The target, a peptidase S24/S26A/S26B/S26C domain-containing protein: MLDSAASRVARGETVRFRPTGNSMVPLIRSRQLVTVAPVDKATLAVGDVVLARVAGTVYLHKVTAIAGERVQIGNNRGRINGWTSRDRIFGRCVEVDEAPFTNPGAR

The starting binder, a nanobody: EVQLVESGGGLVQPGGSLRLSCVGSGRIDHALGMGWYRQAPGQEPEFLARIGYLGSTEYADSVKGRFTISRDLAKSTVYLQMDYLKPEDTAVYYCNAYFLAGNRHAWGQGTQVTVSS

Backbone model:
């Protein structure tokens, strides 16, 4: 469960774990090892993948919109979890092991 | 918006050394990692080295022991130290950054390295 990871990151720990499910494909595949670090909430940007609480539930999902102190969280399949506050954003995904490196193509 | 600018390429004799630099701008601090690729005329692009957000490094077997990736976070710069250069290392060298947001790569313009007598 993501609640333990959220508590640890909120205390300033960088955590590594393997989330399950397909809600974040292809950015994060089920059981892929991710690293989540504490975040300066002023630097949050749309598209960041964050560990956040929305209406009592902790998600590892993306920032879909920002309006002042309010941050909208959704998965990578078009579902919106809802709006939350910046203080409910505990950390940002900063590494994903075996991240897909697509062929860069010719310059 | 992210921009990457390489420098440090040039002509060098076999056995020589070069240090490439890549200065990043914009939201480069949101990249999951940065690295180096090269492409010689008529060849497929080749991965060389990468450094992750937390500082872990990875190298292609073809350059282990000769190339070293490093970074200066205060300058938003990633380096490739290339030692014991061979004619086979002649290529255009590209800096790369990978972003989880959008599952995308940013690329520099490239810098030419020529190893010749």
């Amino acid at each position: 469960m993501l609640d333990s990871a959220a508590s640890r990151v909120a205390r300033g720990e960088t955590v590594r774990f393997r989330p399950t499910g397909n809600s974040m494909v292809p950015l994060i595949r089920s059981r892929q090892l991710v690293t989540v670090a504490p975040v300066d909430k002023a630097t949050l940007a749309v598209g960041d993948v964050v560990l956040a609480r929305v209406a009592g539930t902790v998600y590892l999902h993306k920032v879909t919109a920002i309006a002042g102190e309010r941050v909208q969280i959704g998965n990578n399949r078009g579902r919106i979890n809802g709006w939350t506050s910046r203080d409910r954003i505990f950390g940002r995904c900063v590494e994903v092991d075996e991240a897909p490196f697509t062929n860069p193509g010719a310059r | 918006e992210v921009q990457l600018v390489e420098s440090g390429g040039g002509l060098v004799q076999p056995g020589g050394s070069l240090r490439l630099s890549c200065v990043g701008s914009g939201r480069i601090d949101h990249a999951l990692g940065m690295g180096w690729y090269r492409q010689a005329p008529g060849q497929e692009p080749e991965f060389l080295a990468r450094i992750g957000y937390l500082g872990s490094t990875e190298y292609a077997d073809s350059v282990k022991g000769r190339f070293t990736i490093s970074r200066d976070l205060a300058k938003s710069t990633v380096y490739l130290q290339m030692d014991y250069l061979k004619p086979e290392d002649t290529a255009v060298y590209y800096c790369n950054a990978y972003f989880l947001a959008g599952n995308r790569h940013a690329w520099g313009q490239g810098t030419q390295v020529t190893v010749s007598s």

The site centred on a target strand running from Arg92 to Val96, with Leu27, Asp48 and Val49 nearby and Phe101 and Pro104 further along the chain. All three of the nanobody's CDR loops reached the target, as did some framework residues. Numbering is sequential along each chain, rather than by an antibody scheme. Every structure and binding effect here is a computed estimate, not a measurement.

## H30R

The binder's His30, in CDR1, hydrogen-bonded to the target's Asp48 and Thr43 backbone while resting against Arg92. The predictions suggested that H30R may render the binder less potent than the parent sequence. The model could not place this variant reliably. Arginine might complement Asp48, but it is longer and could bring positive charge close to Arg92.

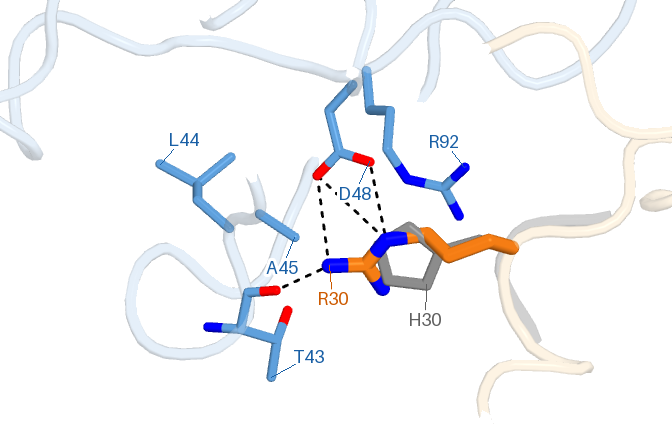
H30R beside the target's Thr43, Asp48 and Arg92, with the old side chain gray, the new one orange and target residues blue. These views use one predicted model apiece and draw its polar contacts as dashes; the text goes by what most predictions agree on, which may be fewer bonds.

## Y53D

In CDR2, Tyr53 hydrogen-bonded to the target's Arg92, lay against Val94 and made a backbone hydrogen bond to Glu95. Introducing Y53D sharply decreased predicted affinity. No dependable complex emerged. Aspartate probably covered too little of Val94 and put negative charge near Glu95.

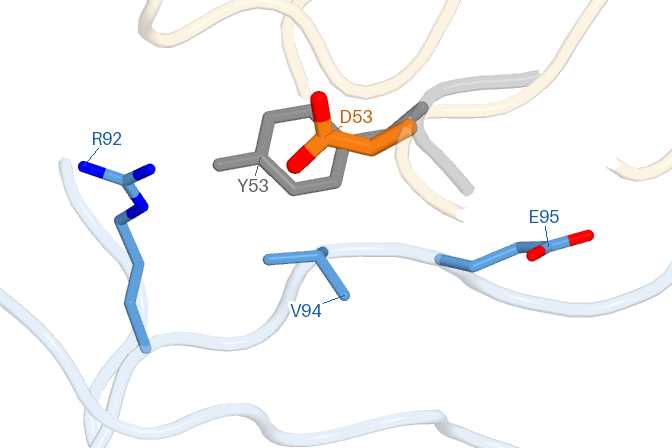
Y53D with the target's Arg92, Val94 and Glu95.

## H30S

This change put serine in place of the histidine bridging the target's Thr43 and Asp48. With H30S, modelled binding weakened greatly. The binder's position became uncertain, perhaps because serine, though polar, is too short to span those partners.

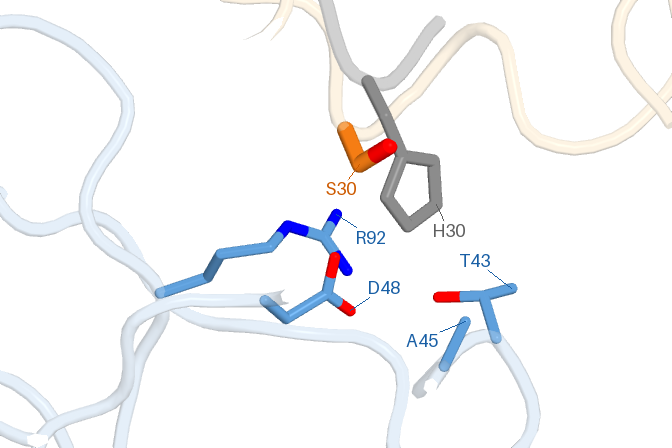
H30S near the target's Thr43, Asp48 and Arg92.

## H105D

His105, in CDR3, leaned on the target's Phe101. H105D was predicted to make the binder far less potent. The variant had no trustworthy placement. A small, charged carboxylate is presumably a poor replacement for a ring against an aromatic face.

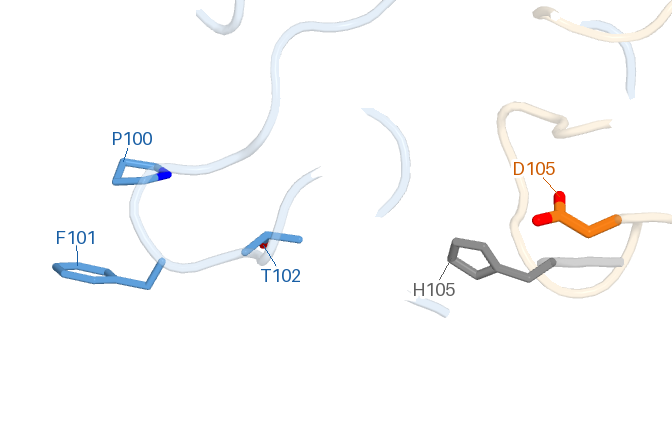
H105D beside the target's Pro100, Phe101 and Thr102.

## Y53F

Y53F removed only the hydroxyl from the tyrosine that met the target's Arg92 and Val94. The change decreased computed affinity. The docking was unreliable even with the ring retained, suggesting that the hydroxyl's bond to Arg92 mattered in this parent sequence.

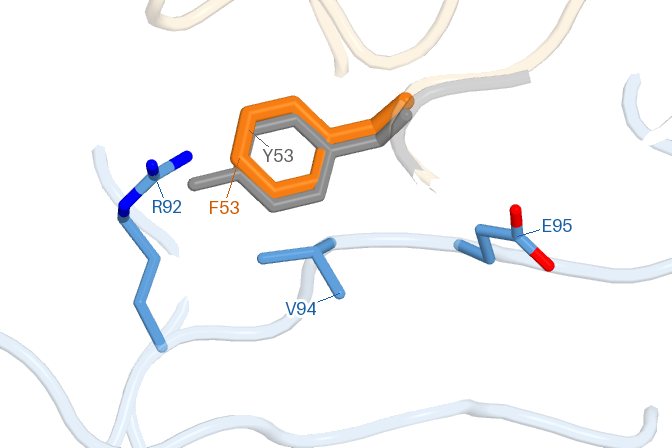
Y53F against the target's Arg92, Val94 and Glu95.

## L32S

Leu32, in CDR1, lay across the target's Val94, Glu95 and Val96. With L32S, predicted binding held roughly steady, and the parent sequence was kept. Ser32 hydrogen-bonded to the Val94 backbone. The binder's Arg27 traded the target's Ala45 for a bond to the Thr43 backbone, while His30 lost its hydrogen bonds. New polar contacts may have offset the losses.

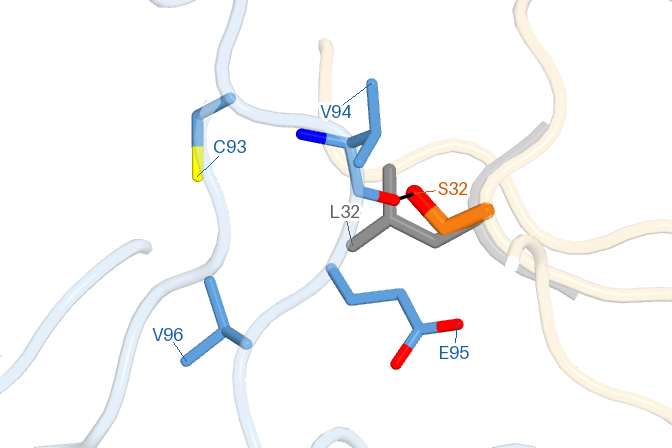
L32S along the target's Cys93 to Val96.

## L54Q

Leu54, in CDR2, touched the target's Val94 and Glu95, with a backbone hydrogen bond to the latter. L54Q was expected to leave the binder much less potent. No clear binding arrangement emerged. Glutamine keeps the same backbone, so the likelier problem was losing a nonpolar side chain against the strand.

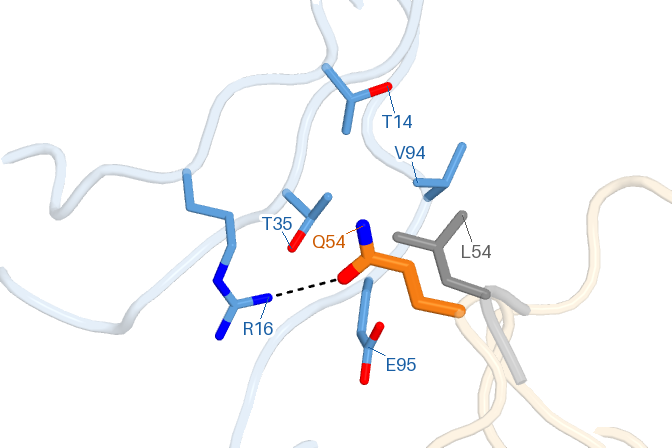
L54Q near the target's Arg16, Val94 and Glu95.

## Y53W

Y53W put a larger ring system where tyrosine contacted the target's Arg92, Val94 and Glu95. Introducing it greatly decreased modelled affinity. The complex was poorly defined. Of the residues tried here, only tyrosine combined a modest ring with a hydroxyl, which may explain the preference.

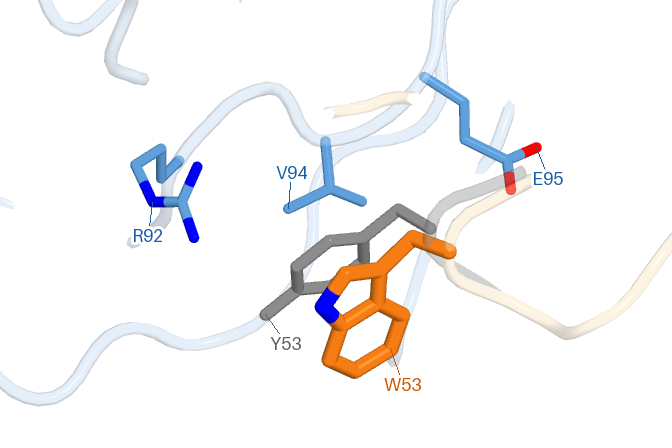
Y53W, laid onto the parent's pose, with the target's Arg92, Val94 and Glu95.

## L100I

Leu100, in CDR3, sat in a hydrophobic patch formed by the target's Leu27, Val49, Cys93 and Val96. With L100I, predicted binding improved, and this variant became the parent sequence. Ile100 kept Leu27 and Val49 but exchanged Cys93 and Val96 for Ile28. Elsewhere, the binder's Tyr53 settled against Glu95, His105 reached Thr102 and Tyr98 left Phe101. Isoleucine branches closer to the backbone, which plausibly fitted the patch better.

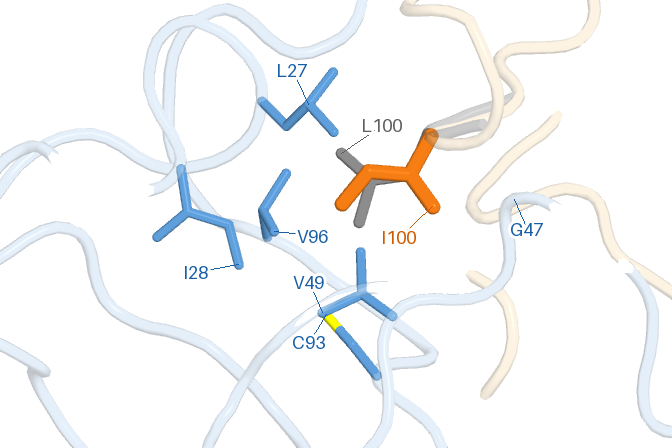
L100I among the target's Leu27, Ile28, Val49, Cys93 and Val96.

## G33K

Gly33, in CDR1, had no consistent contact with the target. By prediction, G33K rendered the binder far less potent. The model found no convincing complex, so contacts offer no explanation. Lysine may have crowded the interface or disturbed a backbone shape that needed glycine.

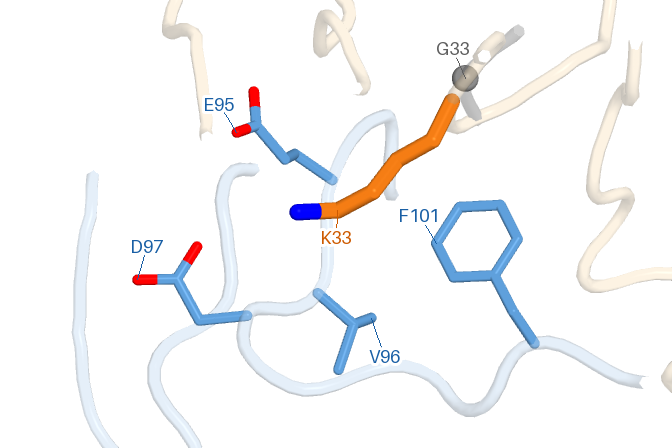
G33K near the target's Glu95, Val96, Asp97 and Phe101.

## R50I

Arg50, in CDR2, rested against the target's Phe101. Introducing R50I left computed affinity about unchanged, and arginine stayed. Ile50 still met Phe101, although the binder's His105 and Trp107 lost touch with the target's Thr102 and Asn103, respectively. Either side chain apparently offered enough nonpolar surface for the ring.

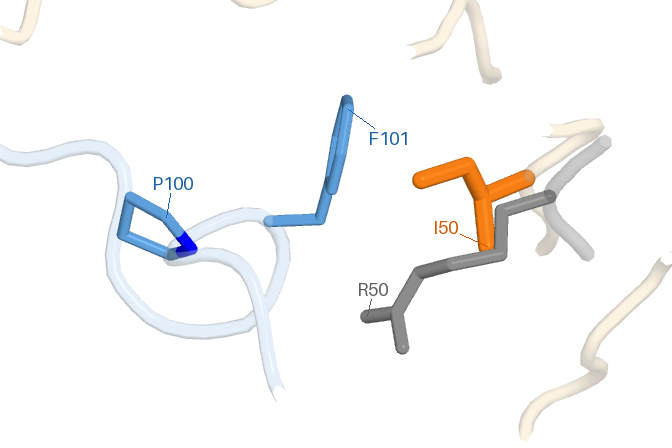
R50I beside the target's Pro100 and Phe101.

## R27D

Arg27, in CDR1, only grazed the target's Ala45. With R27D, predicted binding weakened severely. The binder could not be positioned with confidence. So light a contact does not explain this, though reversing the charge may have been costly near a site containing acidic residues.

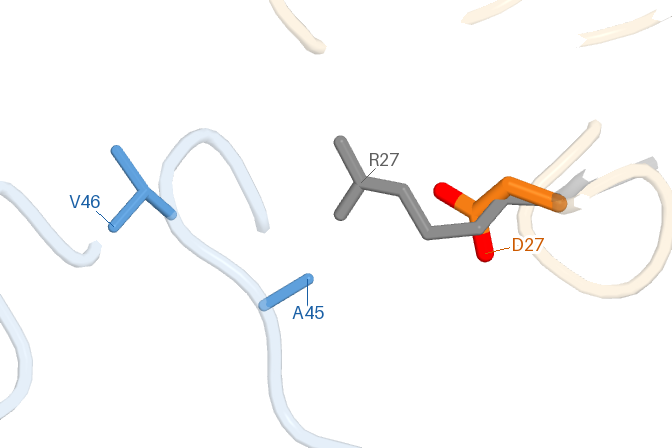
R27D near the target's Ala45 and Val46.

## L32F

L32F enlarged the leucine lying across the target's Val94 to Val96. The model suggested that it may make the binder less potent. Phe32 kept those neighbours and added Cys93, while the binder's Tyr98 regained Phe101. The extra contact does not account for the decline, but since serine had been tolerated earlier, bulk may have been the problem.

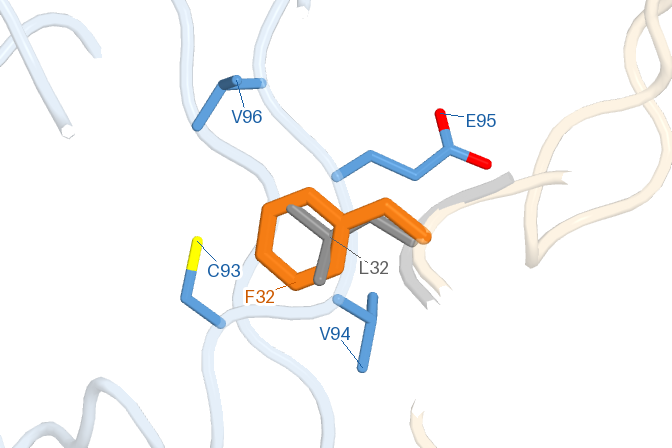
L32F along the target's Cys93 to Val96.

## I100Y

Ile100 nestled among the target's Leu27, Ile28 and Val49. Introducing I100Y markedly decreased predicted affinity. No reliable fit was found. A patch that accepted leucine and preferred isoleucine probably lacked room for a ring with a polar tip.

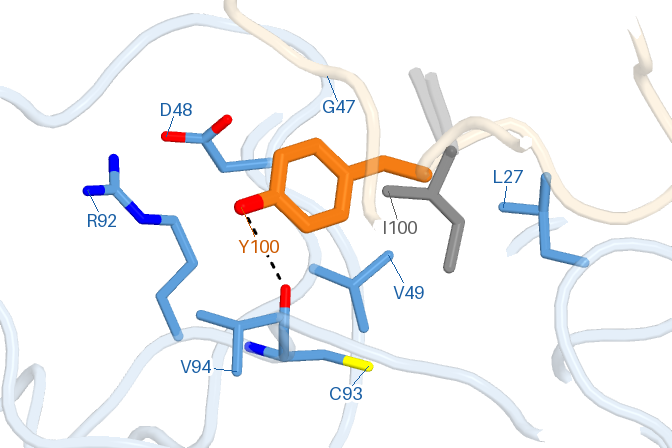
I100Y near the target's Leu27, Asp48, Val49 and Cys93.

## G52R

Gly52, in CDR2, just brushed the target's Glu95. With G52R, modelled binding improved, and the change joined L100I in the parent sequence. Arg52 lay along Glu95, hydrogen-bonded to the Val96 backbone and formed a salt bridge with Asp97, while the binder's Leu54 lost Val94. A long, positive side chain likely suited this acidic stretch.

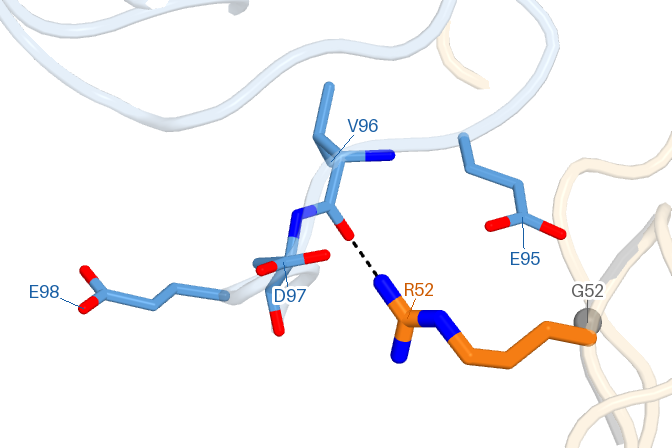
G52R beside the target's Glu95, Val96, Asp97 and Glu98.

## E58K

Glu58, in CDR2, made no lasting contact with the target. E58K was predicted to render the binder more potent, and it was carried forward. Lys58 only skimmed the target's Glu98, so reduced repulsion from the acidic stretch seems a likelier reason than direct contact. The gain came even though the binder's Arg52 neared the like-charged Arg16, Tyr37 left Phe101, and Pro45 left the target's Asn103 and Pro104.

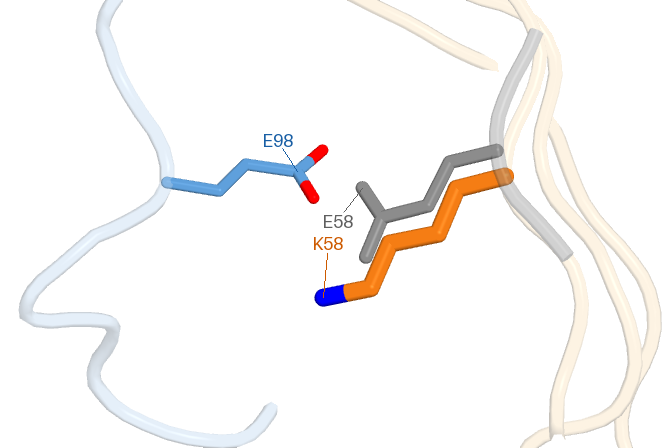
E58K with the target's Glu98.

## H30W

H30W substituted tryptophan for the histidine bonded to the target's Thr43 and Asp48. Introducing it steeply decreased predicted affinity. The binding geometry was unresolved. Together with arginine and serine, this suggested that the position needed histidine's particular size and hydrogen-bonding pattern.

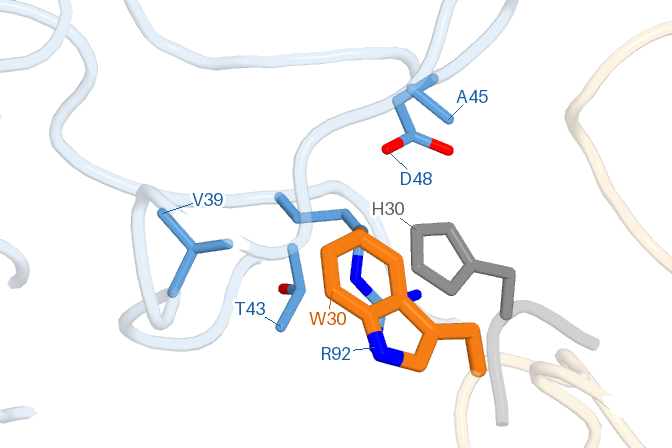
H30W near the target's Thr43, Asp48 and Arg92.

## What this target wants

The best design combined L100I, G52R and E58K: EVQLVESGGGLVQPGGSLRLSCVGSGRIDHALGMGWYRQAPGQEPEFLARIRYLGSTKYADSVKGRFTISRDLAKSTVYLQMDYLKPEDTAVYYCNAYFIAGNRHAWGQGTQVTVSS

Its interface was modelled with confidence, and its predicted binding was far better than the starting binder's. In this complex, the binder's Arg52 formed its salt bridge with the target's Glu95, and Arg50 formed one with Glu98.

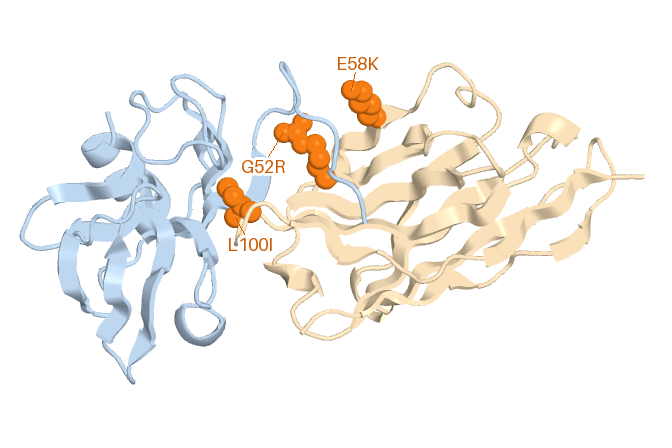
The whole final complex, with the target pale blue, the binder pale orange and the changed side chains as orange spheres.

The predictions favor a compact, branched hydrophobic residue at binder position 100, ideally isoleucine, against the target's Leu27, Ile28 and Val49. They favor His30 beside Thr43, Asp48 and Arg92, and Tyr53 and Leu54 along the strand, with backbone hydrogen bonds to Glu95. Positive side chains at binder positions 52 and 58 suit the acidic stretch from Glu95 to Glu98. Position 32 tolerated serine and position 50 isoleucine, without predicted gain.

The same predictions argue against aspartate at binder positions 27, 53 and 105, large rings at 30, 32 and 100, and glutamine at 54. They also discourage replacing Tyr53, even with another aromatic. Positive charge needs the right location, since both Arg30 and Lys33 weakened predicted binding.